A site lined by an exposed strand poses a chemical problem: its backbone needs hydrogen-bond partners, while the greasy and charged side chains around it each need a suitable neighbour. Here the target is the nuclear pore targeting domain of Nup116p from Ascoidea rubescens, and the binder is a 66-residue miniprotein. All structures and binding effects below are computed, and none has been measured.

Target sequence: MKLLSVENFTVGRKGYGKIEFKVPVDLSVFSSYSEIAGNKIVFSKQACNVYPNEDEKPPVGEGFNVPARVTLENCFPVLSKEIITDPTHPIVKPHITKLHLMKNTKFESYDPVSGVWSFSIEHV

Starting binder: MTKEEAEKLAKEFLKSLGIKEEELPKLKLVESVESDSEKLFIFKLNGLEILAIIKDDVYIIAEKSN

Predicted complex (target, then binder):
Amino acid sequence: MKLLSVENFTVGRKGYGKIEFKVPVDLSVFSSYSEIAGNKIVFSKQACNVYPNEDEKPPVGEGFNVPARVTLENCFPVLSKEIITDPTHPIVKPHITKLHLMKNTKFESYDPVSGVWSFSIEHV
Amino acid sequence: MTKEEAEKLAKEFLKSLGIKEEELPKLKLVESVESDSEKLFIFKLNGLEILAIIKDDVYIIAEKSN
């Protein structure tokens, strides 16, 4: 079964986050949509894993190994095993600095009230 | 209630593409295909075709090419 080429392709999981691909994506190589969400693109707590099986990862520029924006929910800081949801807590500033320093990402935003974190990647 | 979830996702998606709030009520469901495991919806607004697929708590939303 052939699937179509699409633009602004977005995969998400309610309560976890979403990933938005910045280039057109060819879905015609998949026989069903279950091959994508929950298989090649997996959301877990504070994480989005594209190609969990590294053997399936195509070269940069192919498949889902393309520029994307990731938005993750509930990315609040943790101090001494406690989740800190108070946006005025002193840990918030160093937390934001840590998010800016995440390897291979371009920081876009973090909302300390909601815990929502967005960043861009050039490839996975 | 999956149709309503898909419509909500499509409206949020369109807002992220710059479609204005007052345009969103014009969104029209033009096709739906449901199976035991996943549900597919195609919406249309002002020449844009929006594909929405929902399975449990995961979803896909996209603009169809052409």
């Amino acid at each position: 079964m052939k699937l179509l080429s699409v633009e602004n392709f977005t995969v998400g999981r309610k309560g976890y986050g979403k990933i938005e691909f910045k280039v057109p994506v060819d879905l015609s190589v998949f026989s069903s949509y279950s091959e994508i969400a929950g298989n090649k693109i997996v959301f877990s707590k504070q994480a989005c894993n594209v190609y969990p099986n590294e053997d399936e990862k195509p070269p940069v520029g192919e498949g889902f190994n393309v520029p994307a924006r990731v938005t993750l929910e509930n990315c609040f800081p943790v101090l001494s095993k406690e989740i800190i949801t108070d946006p005025t807590h002193p840990i918030v500033k160093p937390h934001i600095t840590k998010l800016h320093l995440m390897k291979n990402t371009k920081f876009e935003s973090y909302d300390p009230v909601s815990g929502v974190w967005s960043f861009s990647i050039e490839h996975v | 209630m999956t149709k309503e979830e898909a419509e909500k996702l499509a409206k949020e998606f369109l807002k992220s593409l710059g479609i204005k709030e007052e345009e969103l009520p014009k969104l029209k469901l033009v096709e739906s295909v449901e199976s035991d495991s996943e549900k597919l919806f195609i919406f249309k607004l002002n020449g844009l075709e929006i594909l929405a697929i929902i399975k449990d708590d995961v979803y896909i939303i996209a603009e169809k090419s052409n």

The binder's fourth strand pairs with the target's backbone, with its other strands and first helix alongside. Substitutions are always in the binder, and each design is compared with the parent sequence, the best one so far.

Problem 1. Binder L17 touches target N8, while Y59, I61 and E63 pair with target G12, T10 and E7. What do L17K, Y59F, I61S and E63K do?

Solution. The predicted loss is large, and no reliable pose emerges. Three changes fall on the pairing strand, but none can be singled out.

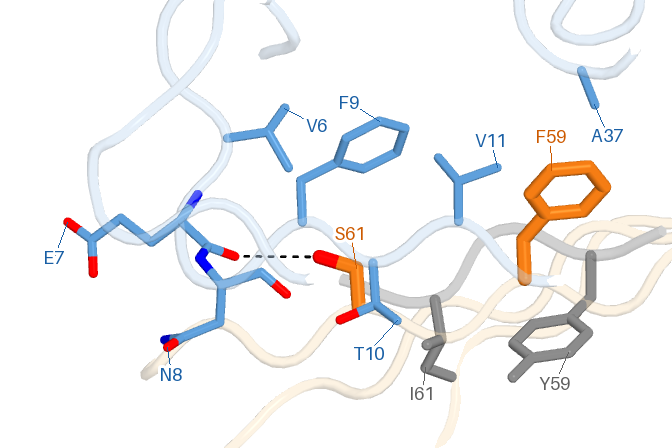
Y59F and I61S near target V6 to V11, with old side chains gray, new ones orange and target residues blue. The close-ups each come from a single predicted structure, whose polar contacts are dashed; the description keeps to bonds found in a majority of the models.

Problem 2. Binder L51 and K55 graze target L4 and S34, A62 rests on target V6 and F9, and E63 lies against the like-charged target E7. How do L51M, K55R, A62V and E63L fare?

Solution. Predicted binding is about unchanged. M51 and R55 remain peripheral, and V62 keeps alanine's partners. L63 removes the charge repulsion but loses the backbone bond to E7, effects that may cancel.

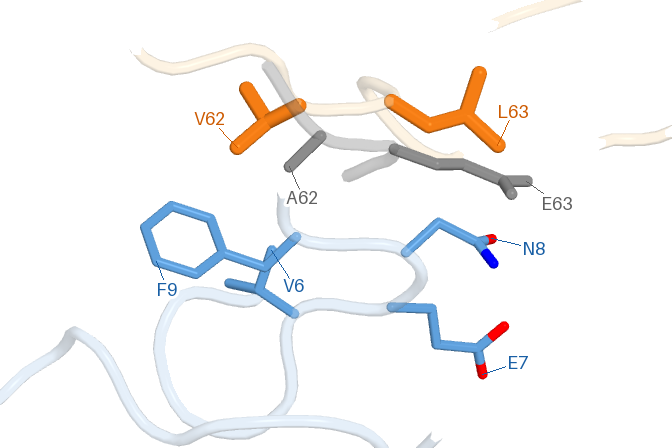
A62V and E63L beside target V6 to F9.

Problem 3. Binder I53 touches target Y33, I60 sits against target F9, Y33 and I36, and Y59 and E63 pair with the target strand. What follows from I53L, Y59T, I60R and E63I?

Solution. The modelled interaction gets much weaker, with no dependable pose. Arginine at 60 is a plausible cause, since it brings charge into a hydrophobic patch.

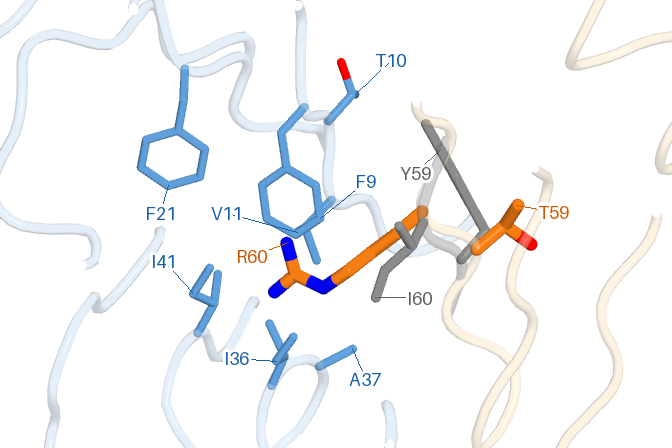
I60R and Y59T overlaid on the parent's pose, near target F9, V11 and I36.

Problem 4. Binder L17 contacts target N8, and D57 forms a salt bridge with target R13 and a backbone bond with K14. What is expected of L17I with D57E?

Solution. The pair is predicted to be very harmful, leaving no trustworthy pose. Glutamate keeps the charge, but its extra carbon may not suit this loop.

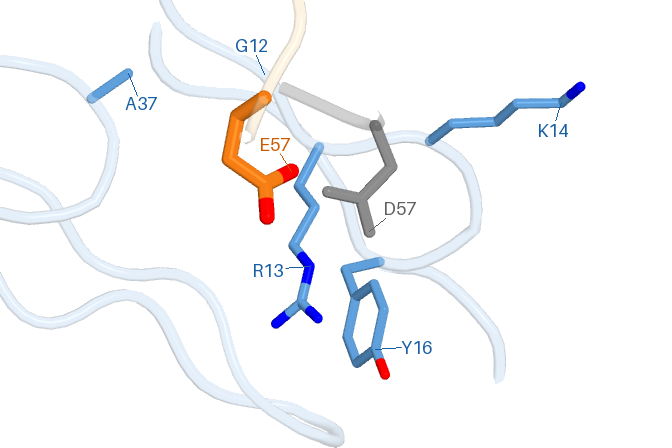
D57E overlaid on the parent's pose, near target R13 and K14.

Problem 5. Binder E38 skims target S32, Y33 and S34, and A62 rests on target V6 and F9. What do E38W and A62G bring?

Solution. They bring a predicted gain, and this design becomes the parent sequence. W38 lies against target Y33 and A37 and hydrogen-bonds to S34, while G62 makes little contact. The broad indole ring probably supplies the benefit, though it is not tested alone.

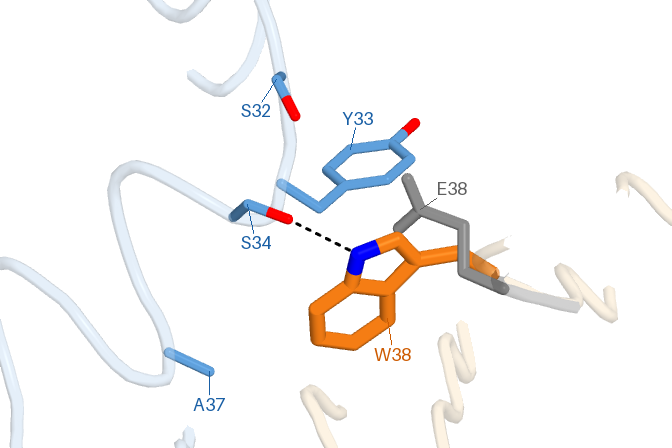
E38W beside target S32, Y33, S34 and A37.

Problem 6. Binder L17 touches target N8, W38 and L40 cover target Y33, and G62 brushes target V6. How do L17N, W38E, L40K and G62A change things?

Solution. Predicted binding is sharply reduced. N17 hydrogen-bonds to N8 and A62 regains target V6 and F9, but E38 and K40 largely abandon Y33. Losing both contacts likely outweighs the additions.

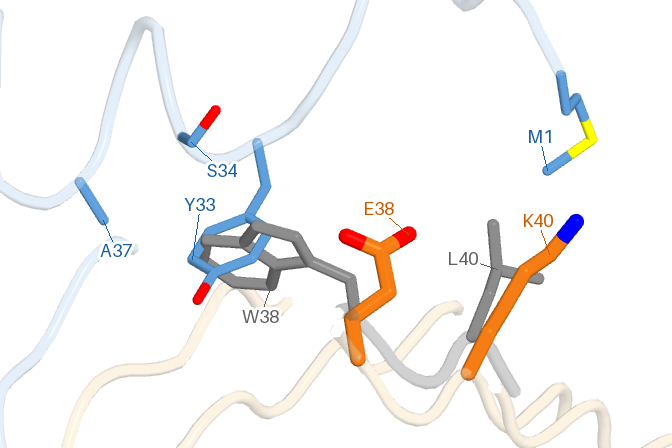
W38E and L40K near target M1, Y33, S34 and A37.

Problem 7. Binder Y59 lies across target G12 and R13, and G62 lightly meets target V6, E7 and N8. What happens with Y59A and G62H?

Solution. A large predicted loss follows, and the pose shifts. A59 keeps only its backbone bond, while H62 presses on target V6 and F9. The missing ring, the added bulk or both may be responsible.

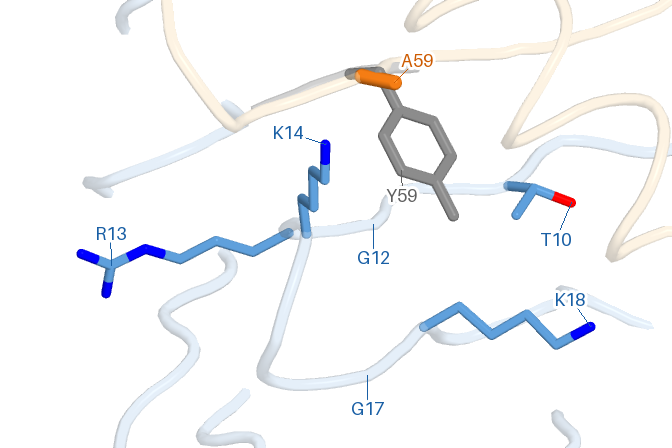
Y59A near target G12, R13 and K14.

Problem 8. Binder F13 touches target N8, and I61 both pairs with and leans on target T10. What is the effect of F13Y and I61S?

Solution. The modelled interaction gets weaker. Y13 adds a hydrogen bond to N8, but S61 retains only the backbone bond. Serine probably offers too little surface to cover T10.

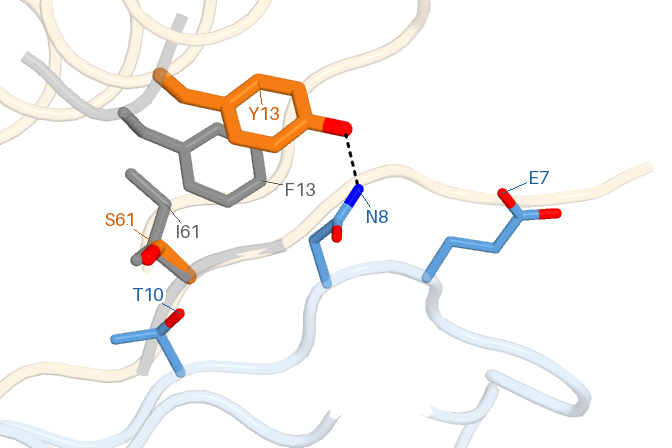
I61S and F13Y beside target E7, N8 and T10.

Problem 9. Binder E5 and D57 form salt bridges with target K14 and R13, Y59 covers target G12, and K64 touches target L4. How do E5K, D57A, Y59H and K64Y fare?

Solution. Predicted binding is greatly reduced, with no credible pose. Removing two acids and adding a lysine plausibly spoils the match to this positive patch.

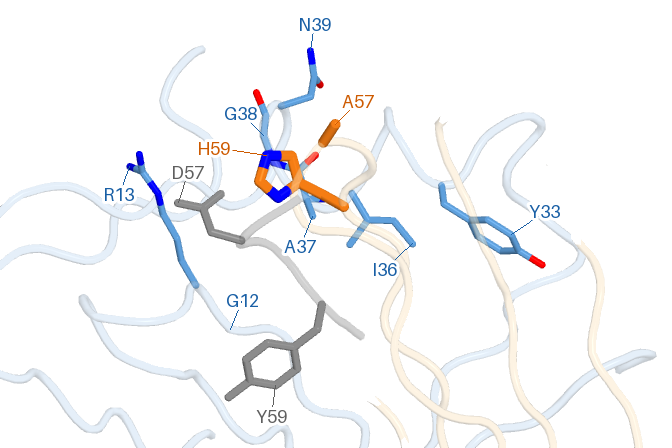
Y59H and D57A overlaid on the parent's pose, near target G12, R13 and A37.

Problem 10. Binder L51 grazes target V6 and L27, and K64 rests on target L4. What do L51Y and K64Y do?

Solution. They are predicted to be harmful. Y51 reaches target L3, but Y64 leaves L4 and only skims S5. Binder L40 also loses target Y33, suggesting that the rings disturb nearby packing.

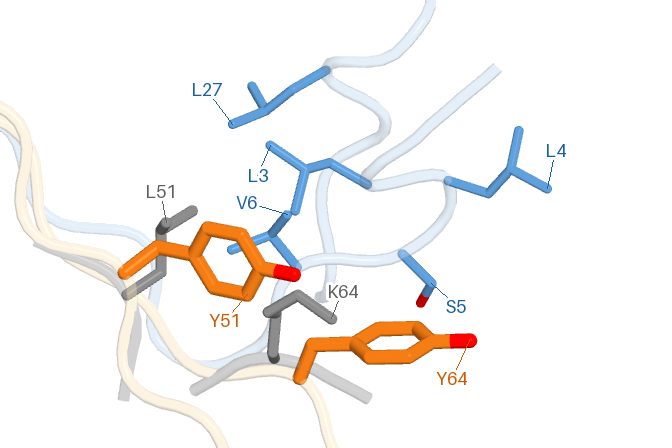
L51Y and K64Y near target L3 to V6 and L27.

Problem 11. Binder F13 touches target N8, D57 and V58 contact target R13, and E63 pairs with target E7. What comes of F13Y, D57F, V58A and E63D?

Solution. The predicted loss is large. Y13 stays on N8 and D63 hydrogen-bonds to it, but F57 trades the salt bridge for contact with target K14, and A58 scarcely reaches R13. Leaving that arginine poorly partnered is a likely cost.

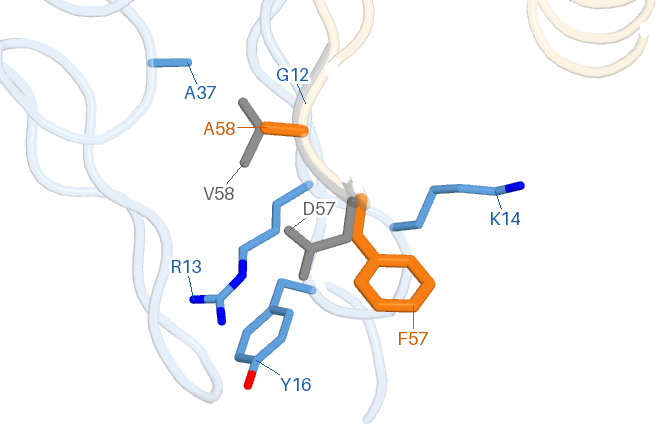
D57F and V58A beside target R13, K14 and A37.

Problem 12. Binder L17 contacts target N8, I53 contacts target Y33, G62 brushes target V6, and E63 pairs with target E7. How do L17E, I53Y, G62A and E63L perform?

Solution. The modelled interaction gets far weaker. All four new residues make contacts, including a hydrogen bond from E17 to N8, yet binder W38 loses its hold on target Y33, S34 and A37. The larger Y53 may crowd it out.

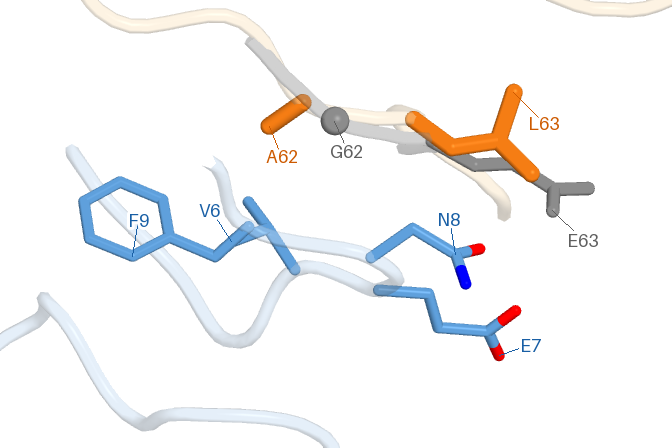
E63L and G62A beside target V6 to F9.

Problem 13. Binder W38 and V58 share target A37, while Y59 and I61 pair with target G12 and T10. What results from W38D, V58N, Y59F and I61P?

Solution. The set is predicted to be severely harmful, and no convincing pose forms. Proline lacks the backbone NH used in strand pairing, and two hydrophobic contacts turn polar; either could contribute.

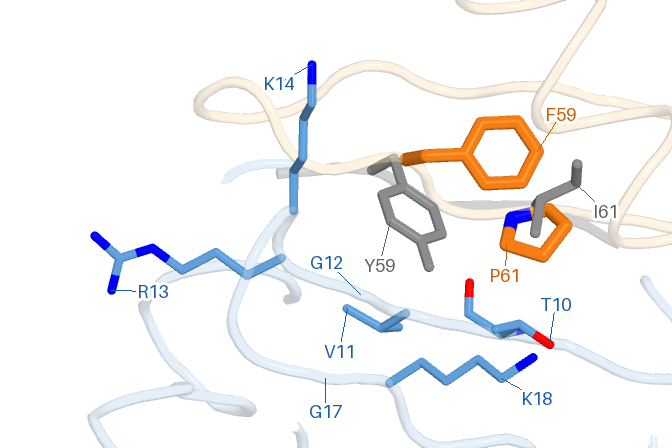
Y59F and I61P overlaid on the parent's pose, near target T10 to K14.

Problem 14. Binder S35 has no steady contact, L40 touches target Y33, V58 meets target R13 and A37, and K64 touches target L4. What do S35E, L40E, V58L and K64I do?

Solution. Predicted binding is improved, making this the new parent sequence. E40 hydrogen-bonds to Y33, L58 keeps valine's partners, I64 meets target K2 and V6, and E35 stays free. Binder I60 also gains contacts and E49 forms a salt bridge with K2, so the benefit may be shared.

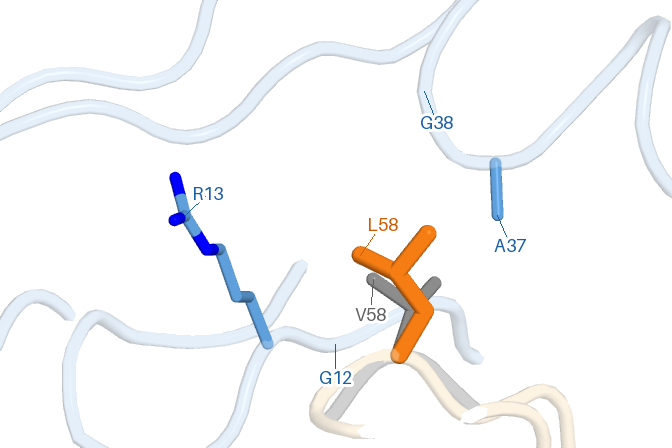
V58L beside target G12, R13, A37 and G38.

Problem 15. Binder I53 touches target Y33, and I61 leans on target T10. What is expected of I53W and I61Q?

Solution. The result is a predicted loss. W53 reaches target L3 and hydrogen-bonds to Y33, but binder E40 loses its own bond there, and Q61 keeps only backbone pairing. Crowding at Y33 and poorer cover of T10 are both plausible causes.

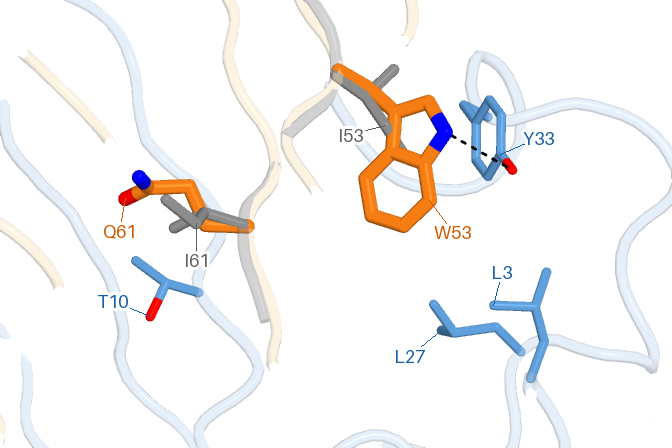
I61Q and I53W near target L3, T10, L27 and Y33.

Problem 16. Binder S16 has no steady contact, I53 touches target Y33, E63 lies against target E7, and S65 grazes target K2 and S5. How do S16E, I53V, E63T and S65I fare?

Solution. The modelled interaction gets stronger, and this design becomes the parent sequence. E16 forms a salt bridge with target K18 despite the nearby E20, and V53 keeps Y33. T63 pairs with E7 without repulsion, while I65 bonds to the S5 backbone and covers target S5, E7 and P24. Better charge matching and a better-anchored strand end probably both help.

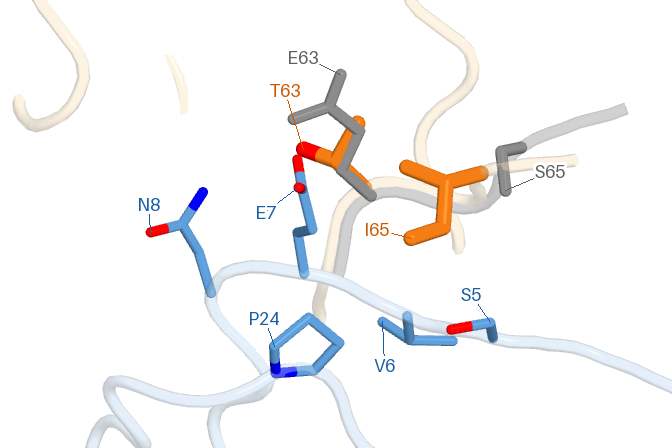
E63T and S65I beside target S5 to N8 and P24.

Problem 17. Binder F13 and L17 touch target N8, E31 now forms a salt bridge with target K2, and I65 covers target S5, E7 and P24. What follows from F13Y, L17I, E31Q and I65T?

Solution. Together they are predicted to be harmless but no better, so the parent stays. Hydrogen bonds from Y13 to N8 and T65 to S5 may offset the lost salt bridge and packing. Tolerance of F13Y and L17I here points tentatively to I61S and D57E in the earlier pairs.

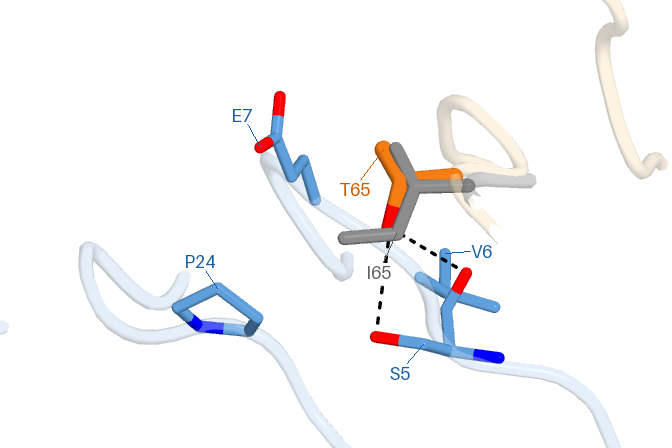
I65T beside target S5, V6, E7 and P24.

Problem 18. Binder E40 engages target K2 and Y33, I42 has no steady contact, Y59 spans target G12 to K14, and I65 reaches target P24. What do E40F, I42R, Y59H and I65V do?

Solution. Predicted binding is reduced. F40 loses both polar links, H59 touches only G12, V65 falls short of P24, and R42 finds no partner. Several small losses likely add up.

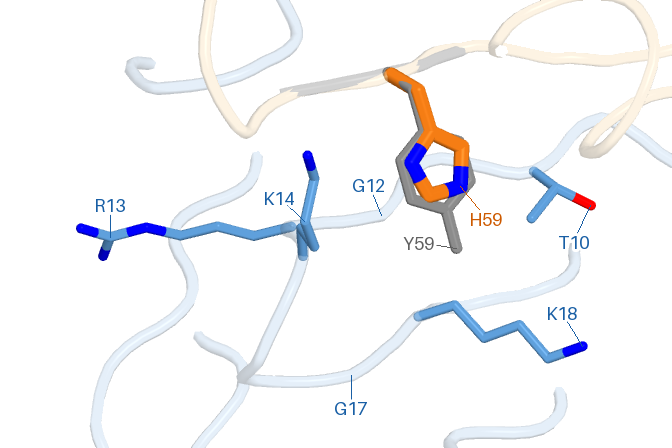
Y59H near target G12, R13 and K14.

The best design comes from Problem 16 and is predicted to bind far better than the start, with a confidently modelled interface. It carries E38W and A62G; S35E, L40E, V58L and K64I; and S16E, I53V, E63T and S65I.

Final binder: MTKEEAEKLAKEFLKELGIKEEELPKLKLVESVEEDSWKEFIFKLNGLEILAVIKDDLYIIGTIIN

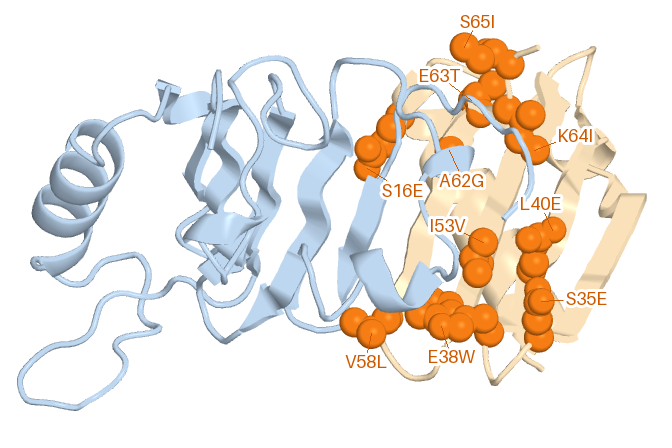
The final complex, with the target pale blue, the binder pale orange and side chains that differ from the start as orange spheres.

The predictions favor a binder strand whose positions 57, 59, 61, 63 and 65 bond to the backbone of target K14, G12, T10, E7 and S5. Along it, they favor aspartate at 57 for target R13, leucine at 58, tyrosine at 59, isoleucine at 60 for the patch around target F9 and I36, and isoleucine at 61 over T10. The strand finishes with glycine at 62, uncharged threonine at 63, and isoleucine or threonine at 65.

Around target Y33, they favor tryptophan at binder position 38, glutamate at 40 and a compact hydrophobic residue at 53. Binder acids at 5, 16 and 31 complement target K14, K18 and K2.

Since substitutions came in groups, single-position preferences remain inferences. The predictions argue against replacing binder D57, Y59 or I61, putting charge at 60, placing large rings at 53 or 64, and giving up the contacts of W38.